User: The site has a helix and nearby strands that mix greasy side chains with threonine hydroxyls and exposed backbone. How can a binder cover the nonpolar parts without burying polar groups unpaired?

The target, a DUF4162 domain-containing protein from Micrococcaceae: MDRINLRGSGNTSAAAAALKALPGVQHVDGGGTGLILTVQDGPSVMPAIVTGAGTAGMAVTSVEIARPDLESVFLHLTGKALRD

The starting nanobody: QVQLQESGGGLVQPGGSLRLSCAASGSTFRILQMGWYRQVPGKERELVATITSGGTTNFADSARGRFTISRGNAKNTVYLQMNNLKPEDTAVYYCWSLASGRGYIFTWGQGTQVTVSS

The two are predicted to dock like this:
């Protein structure tokens, strides 16, 4: 299972409810400024997740897939590549 | 990195039309989805429209029936056609993109002002 971290503002509670109903989304947790989704295939569901959150009233500001890829996680946290 | 350039905003009378455009540029990415949010001062940004690389569109209720969204031939440009504009459509319109490369990149544009006033 992939994990997706959505950050944003607005009605994250409504977004969580809407996203729980999407095909391929197993679990949605969090609130406030961030939601963590457990999904079967992150790449295939990502556009629907962004649209669903926005339609429910959450303005998405960042999206991250939690994968076993240290470089990808580091780039997100620092805003630049390790090799730079 | 993805960079977004918006254009097409301006002042228009109620009932008028505007066409916004947004071009994505940069290196080593593939656009998965683009769209538009808008923001009235003092309020949260709200979704207006989305379009996926496969052509699937979605619209907020406030836009449905009046706005259309389309992609340019190269798929890195999106257009928002806004018809029958109303004073409540006055806002800063932000382009955004979701792209894949080494990871996922969500990018906002700098915004373009749309003002609907008589």
């Amino acid at each position: 299972m992939d994990r997706i971290n959505l950050r944003g503002s607005g009605n994250t509670s409504a977004a969580a409810a809407a996203l729980k109903a999407l095909p391929g989304v197993q679990h949605v947790d969090g609130g406030g400024t961030g939601l963590i989704l457990t999904v079967q295939d992150g790449p295939s569901v990502m556009p629907a997740i962004v649209t669903g959150a926005g339609t429910a009233g959450m303005a998405v500001t960042s999206v991250e897939i939690a994968r076993p890829d240290l470089e990808s996680v580091f780039l997100h946290l620092t805003g630049k590549a390790l090799r730079d | 990195q993805v960079q977004l350039q918006e254009s097409g905003g301006g002042l228009v009378q109620p009932g008028g039309s505007l066409r916004l455009s947004c071009a994505a540029s940069g290196s080593t990415f593939r656009i998965l989805q683009m769209g538009w949010y808008r923001q009235v001062p003092g309020k949260e940004r709200e979704l207006v429209a989305t379009i996926t690389s496969g052509g699937t569109t979605n619209f907020a209720d406030s836009a449905r029936g009046r706005f259309t969204i389309s992609r340019g031939n190269a798929k890195n440009t999106v257009y928002l056609q806004m018809n029958n504009l109303k004073p409540e459509d006055t806002a800063v319109y932000y382009c955004w993109s979701l792209a894949s490369g080494r990871g996922y990149i969500f990018t906002w544009g700098q915004g373009t002002q749309v003002t609907v006033s008589s």

Reply: We can follow replacements in the nanobody, comparing each variant with the parent sequence, the best design so far. All structures and binding effects here are computed predictions, not experimental findings. Numbering is sequential along each chain rather than by an antibody scheme.

User: What does S53D do in CDR2?

Reply: Binder S53 has no stable contact with the target, and the replacement is predicted to be neutral. Aspartate finds no partner either, which probably explains why its charge matters little. The parent sequence stays.

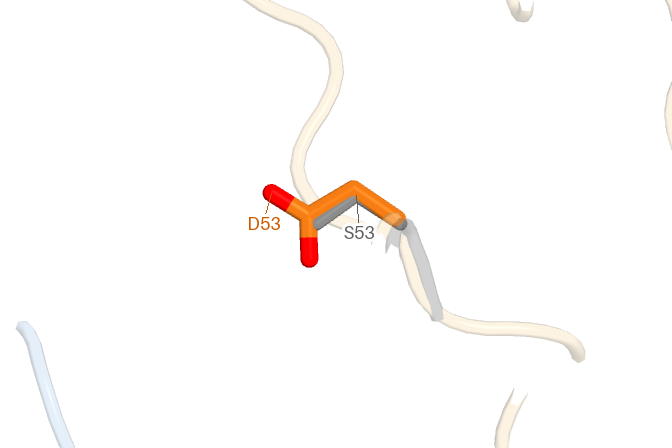
S53D has no target residue near enough to draw; close-ups show old side chains in gray, new ones in orange and target residues in blue. Throughout, dashed lines are the polar contacts of just the one model drawn; the text counts only contacts that most of the models share.

User: What about F106H in CDR3?

Reply: Binder F106 rests against target V50 and V60. The variant is predicted to bind far worse, with no reliable pose, and is dropped. A polar imidazole likely makes a poor cover for two valines.

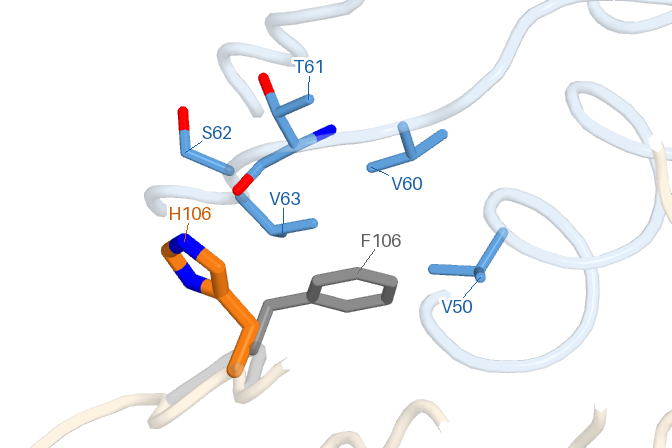
F106H is overlaid on the parent pose, near target V50, V60 and V63.

User: And Q33E with G54R?

Reply: Binder Q33, in CDR1, touches target P47 and hydrogen-bonds to its backbone and to target T51; binder G54 makes no lasting contact. Predicted affinity is lower, so neither is kept. The pose shifts, R54 stays unengaged, and E33 retains the T51 bond but loses the backbone one. Glutamate cannot donate to a carbonyl as glutamine can, which may contribute.

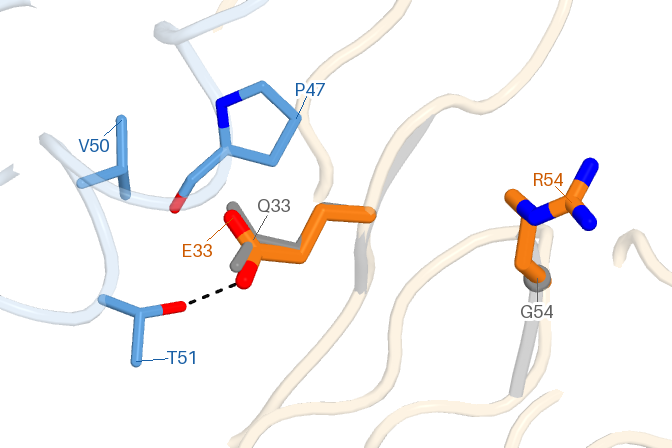
Q33E and G54R appear with target P47, V50 and T51, the old binder overlaid on the new pose.

User: How do T50K and T52H fare in CDR2?

Reply: Binder T50 sits against target T51 and hydrogen-bonds to it, while binder T52 grazes target P47. The modelled interaction gets much weaker, leaving no dependable pose, and the pair is discarded. Either larger side chain might crowd the helix.

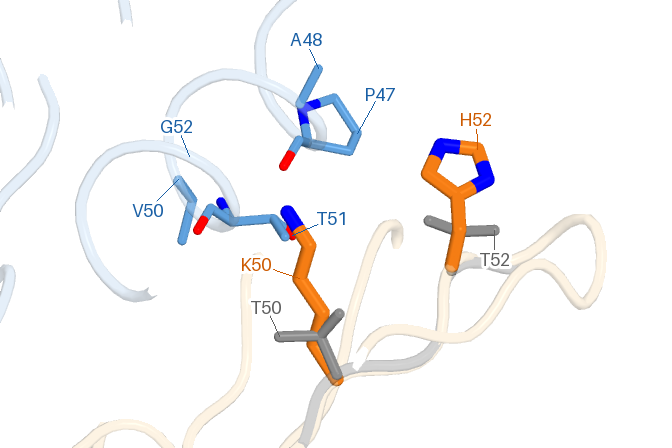
T50K and T52H are overlaid on the parent pose by target P47, A48 and T51.

User: What about T50I with L98F?

Reply: Besides binder T50's bond to target T51, this alters CDR3's L98, which lies against target M46. The pair is predicted to impair binding severely and is set aside. No pose is trustworthy; the missing hydroxyl or the bulkier ring could be responsible.

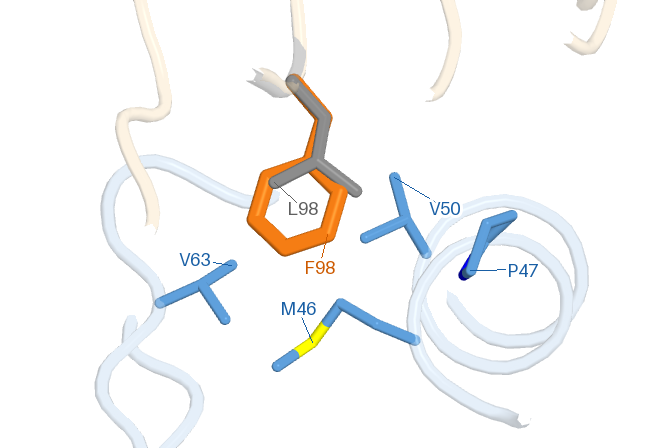
L98F is overlaid on the parent pose near target M46, P47 and V50.

User: Does R102K change anything?

Reply: Binder R102, in CDR3, has no persistent target partner. Predicted affinity is essentially unchanged, and the parent sequence stands. Lysine preserves the charge and likewise makes no steady contact.

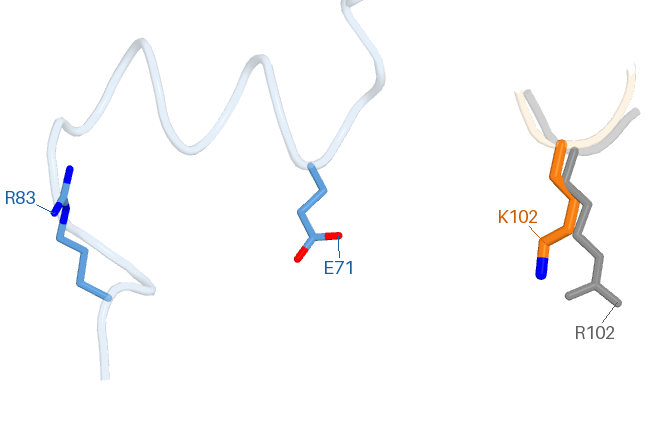
R102K is shown with target E71 and R83.

User: What happens with Q33W and G103S?

Reply: Binder Q33 bonds to target P47 and T51, whereas CDR3's G103 has no regular contact. This variant is predicted to bind much worse and is not retained. Without a credible pose, I can only suggest that tryptophan crowds the helix or serine restricts the loop.

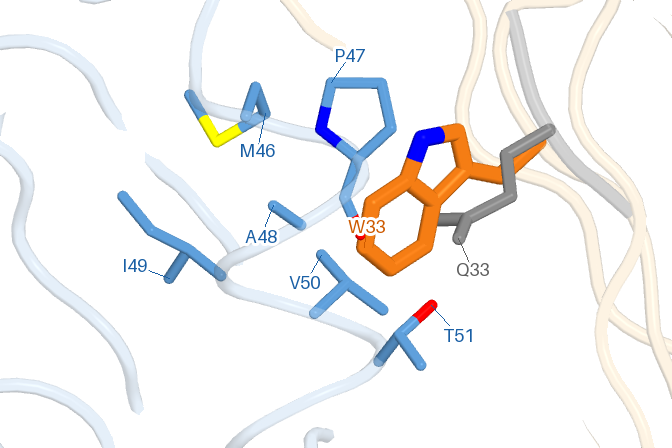
Q33W is overlaid on the parent pose beside target P47, V50 and T51.

User: And S53D together with F106I?

Reply: Binder S53 is unengaged, and F106 covers target V50 and V60. The modelled interaction gets much stronger, making this the new parent sequence. I106 keeps both valines and also reaches target T61, S62 and V63. Binder Y37, Y104 and W108 gain packing contacts, although Y37, E44 and T50 each lose a hydrogen bond. Since S53D alone is predicted to be neutral, isoleucine probably drives the gain, its branched shape fitting the strand better than a flat ring.

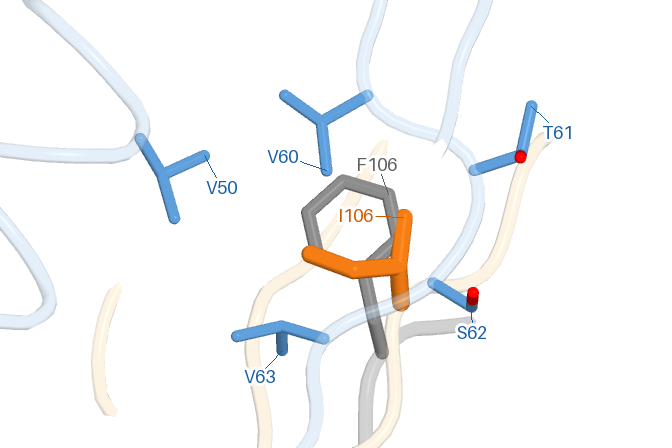
F106I is shown with target V50, V60, T61, S62 and V63.

User: From there, what do L98T and I106S do?

Reply: Binder L98 now touches target M46 and P47, and I106 spans V50 and V60 through V63. The pair is predicted to be strongly deleterious, gives no clear pose, and is dropped. Two smaller, polar side chains probably leave the greasy surface poorly covered.

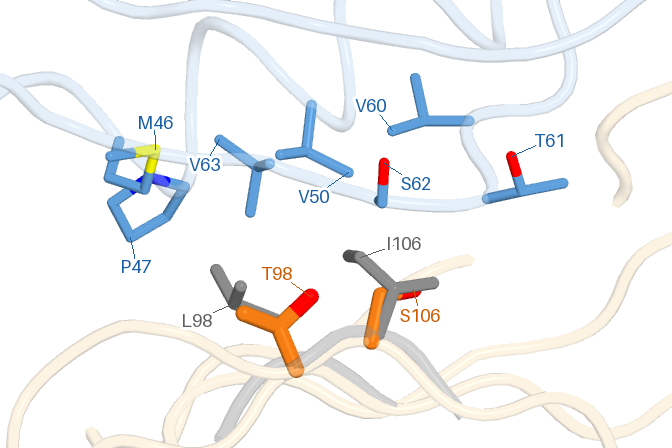
L98T and I106S are overlaid on the parent pose near target M46, P47, V50 and V60.

User: What about G54R alone?

Reply: Binder G54 has no steady partner. The replacement is predicted to be neutral and is not adopted. Arginine stays unengaged, though binder T50 regains its bond to target T51. This points to Q33E as the likelier liability in the earlier pair, although the parent sequence differs.

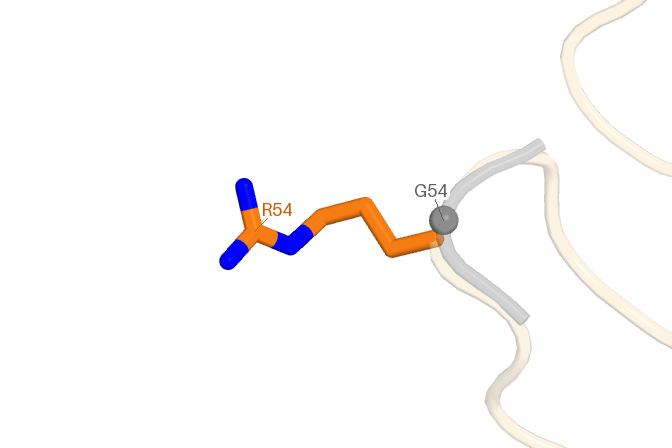
G54R is shown with no target residue close enough to draw.

User: How about Q33Y with D53N?

Reply: Binder Q33 here touches target P47 and bonds to T51; D53 has no lasting contact. Predicted affinity is far lower, with no reliable pose, so the parent sequence remains. Because position 53 accepts both serine and aspartate, tyrosine's bulk is the likelier cause.

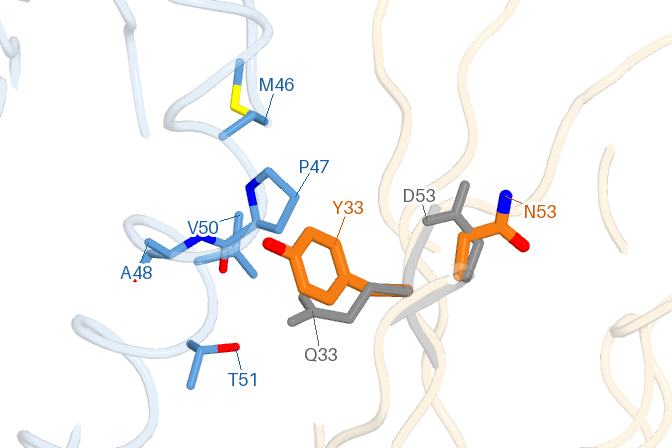
Q33Y and D53N are overlaid on the parent pose, with target P47, V50 and T51.

User: And L98E with I106W?

Reply: Binder L98 covers target M46 and P47, while I106 lies between the helix and strand. The variant is predicted to bind far worse and is discarded. No convincing pose emerges; a buried charge, an oversized ring, or both could explain that.

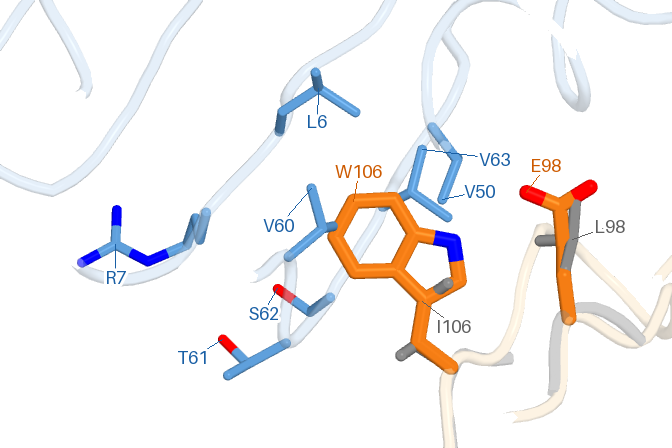
L98E and I106W are overlaid on the parent pose near target V50, V60 and V63.

User: What do L98Y and Y104W do?

Reply: Both binder residues contact target M46, with L98 also touching P47, and Y104 touching V63 and I65. The pair is predicted to impair binding greatly and is not kept. The pose is uncertain, but enlarging two side chains around one methionine may overfill the space.

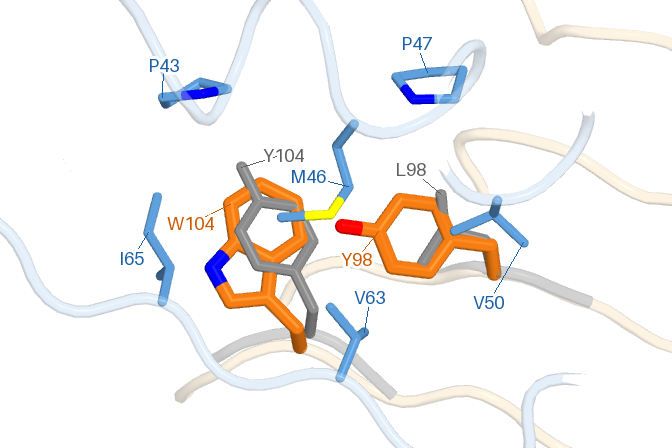
L98Y and Y104W are overlaid on the parent pose around target M46, V63 and I65.

User: What about W96Q in CDR3?

Reply: Binder W96 leans on target V50. The replacement is predicted to improve binding and joins the parent sequence. Q96 hydrogen-bonds to the backbone of target V60, while binder L98 now reaches V50 and binder T50 bonds to target T51 again. Glutamine plausibly satisfies a backbone group while leucine takes over the nonpolar cover.

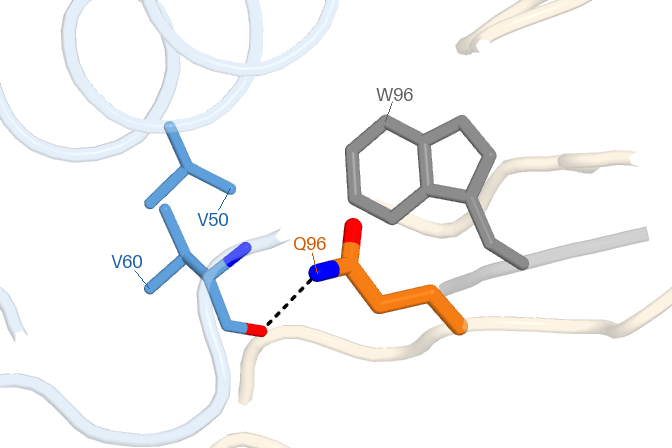
W96Q is shown with target V50 and V60.

User: And Q33I with T52W?

Reply: Binder Q33 bonds to target T51 and the P47 backbone, and T52 only brushes P47. Predicted affinity stays about level, so the parent sequence holds. I33 contacts target P47 and V50, while W52 covers P47, A48 and T51 and bonds to T51. These gains may offset the lost hydrogen bonds of binder Q33 and T50.

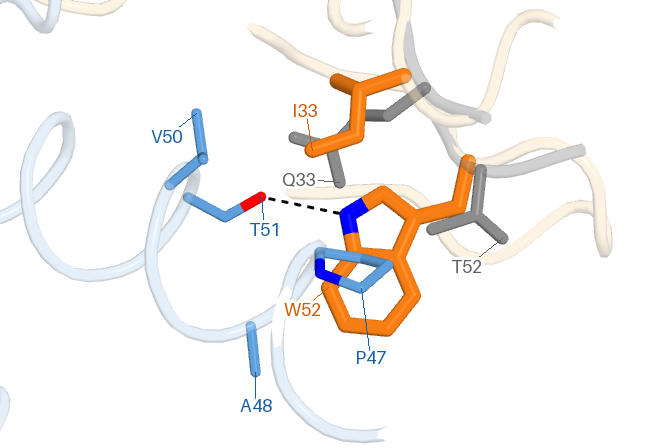
Q33I and T52W are shown with target P47, A48, V50 and T51.

User: What happens with Q33L and Q96W?

Reply: Binder Q33 bonds to target P47 and T51, and Q96 to the V60 backbone. The modelled interaction gets weaker, and the pair is dropped. L33 only skims the helix, and W96 returns to target V50 without the backbone bond. Restoring tryptophan undoes a predicted gain, so leucine's share is unclear.

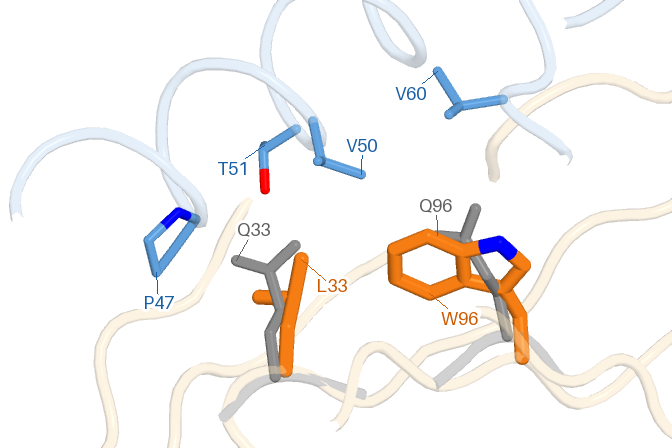
Q33L and Q96W are shown with target P47, V50, T51 and V60.

User: Which design is best overall, and what does this target want?

Reply: The best carries S53D, W96Q and F106I, and is predicted to bind far better than the start, with a confidently modelled interface: QVQLQESGGGLVQPGGSLRLSCAASGSTFRILQMGWYRQVPGKERELVATITDGGTTNFADSARGRFTISRGNAKNTVYLQMNNLKPEDTAVYYCQSLASGRGYIITWGQGTQVTVSS

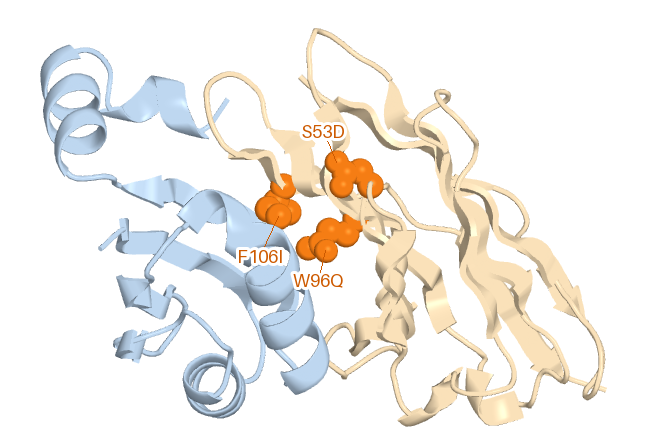
The final complex shows the target in pale blue, the binder in pale orange and the changed side chains as orange spheres.

The predictions favor medium-sized aliphatic side chains at binder positions 98 and 106, covering target M46, P47, V50 and the V60 to V63 strand, with binder Y104 against target M46 and I65. They also favor well-placed, uncharged polar groups: binder Q96 and W108 bond to the target V60 backbone, Q33 and T50 to target T51, and N58 to target T55. Binder Y37 and L47 add framework packing around target G54.

Binder positions 53, 54 and 102 tolerate the replacements tested, and isoleucine at 33 is tolerated alongside W52. The predictions disfavor histidine at 106 and, less certainly because the replacements come in pairs, charge or aromatic bulk at 33 and 98, tryptophan at 106, and small polar residues at 98 and 106.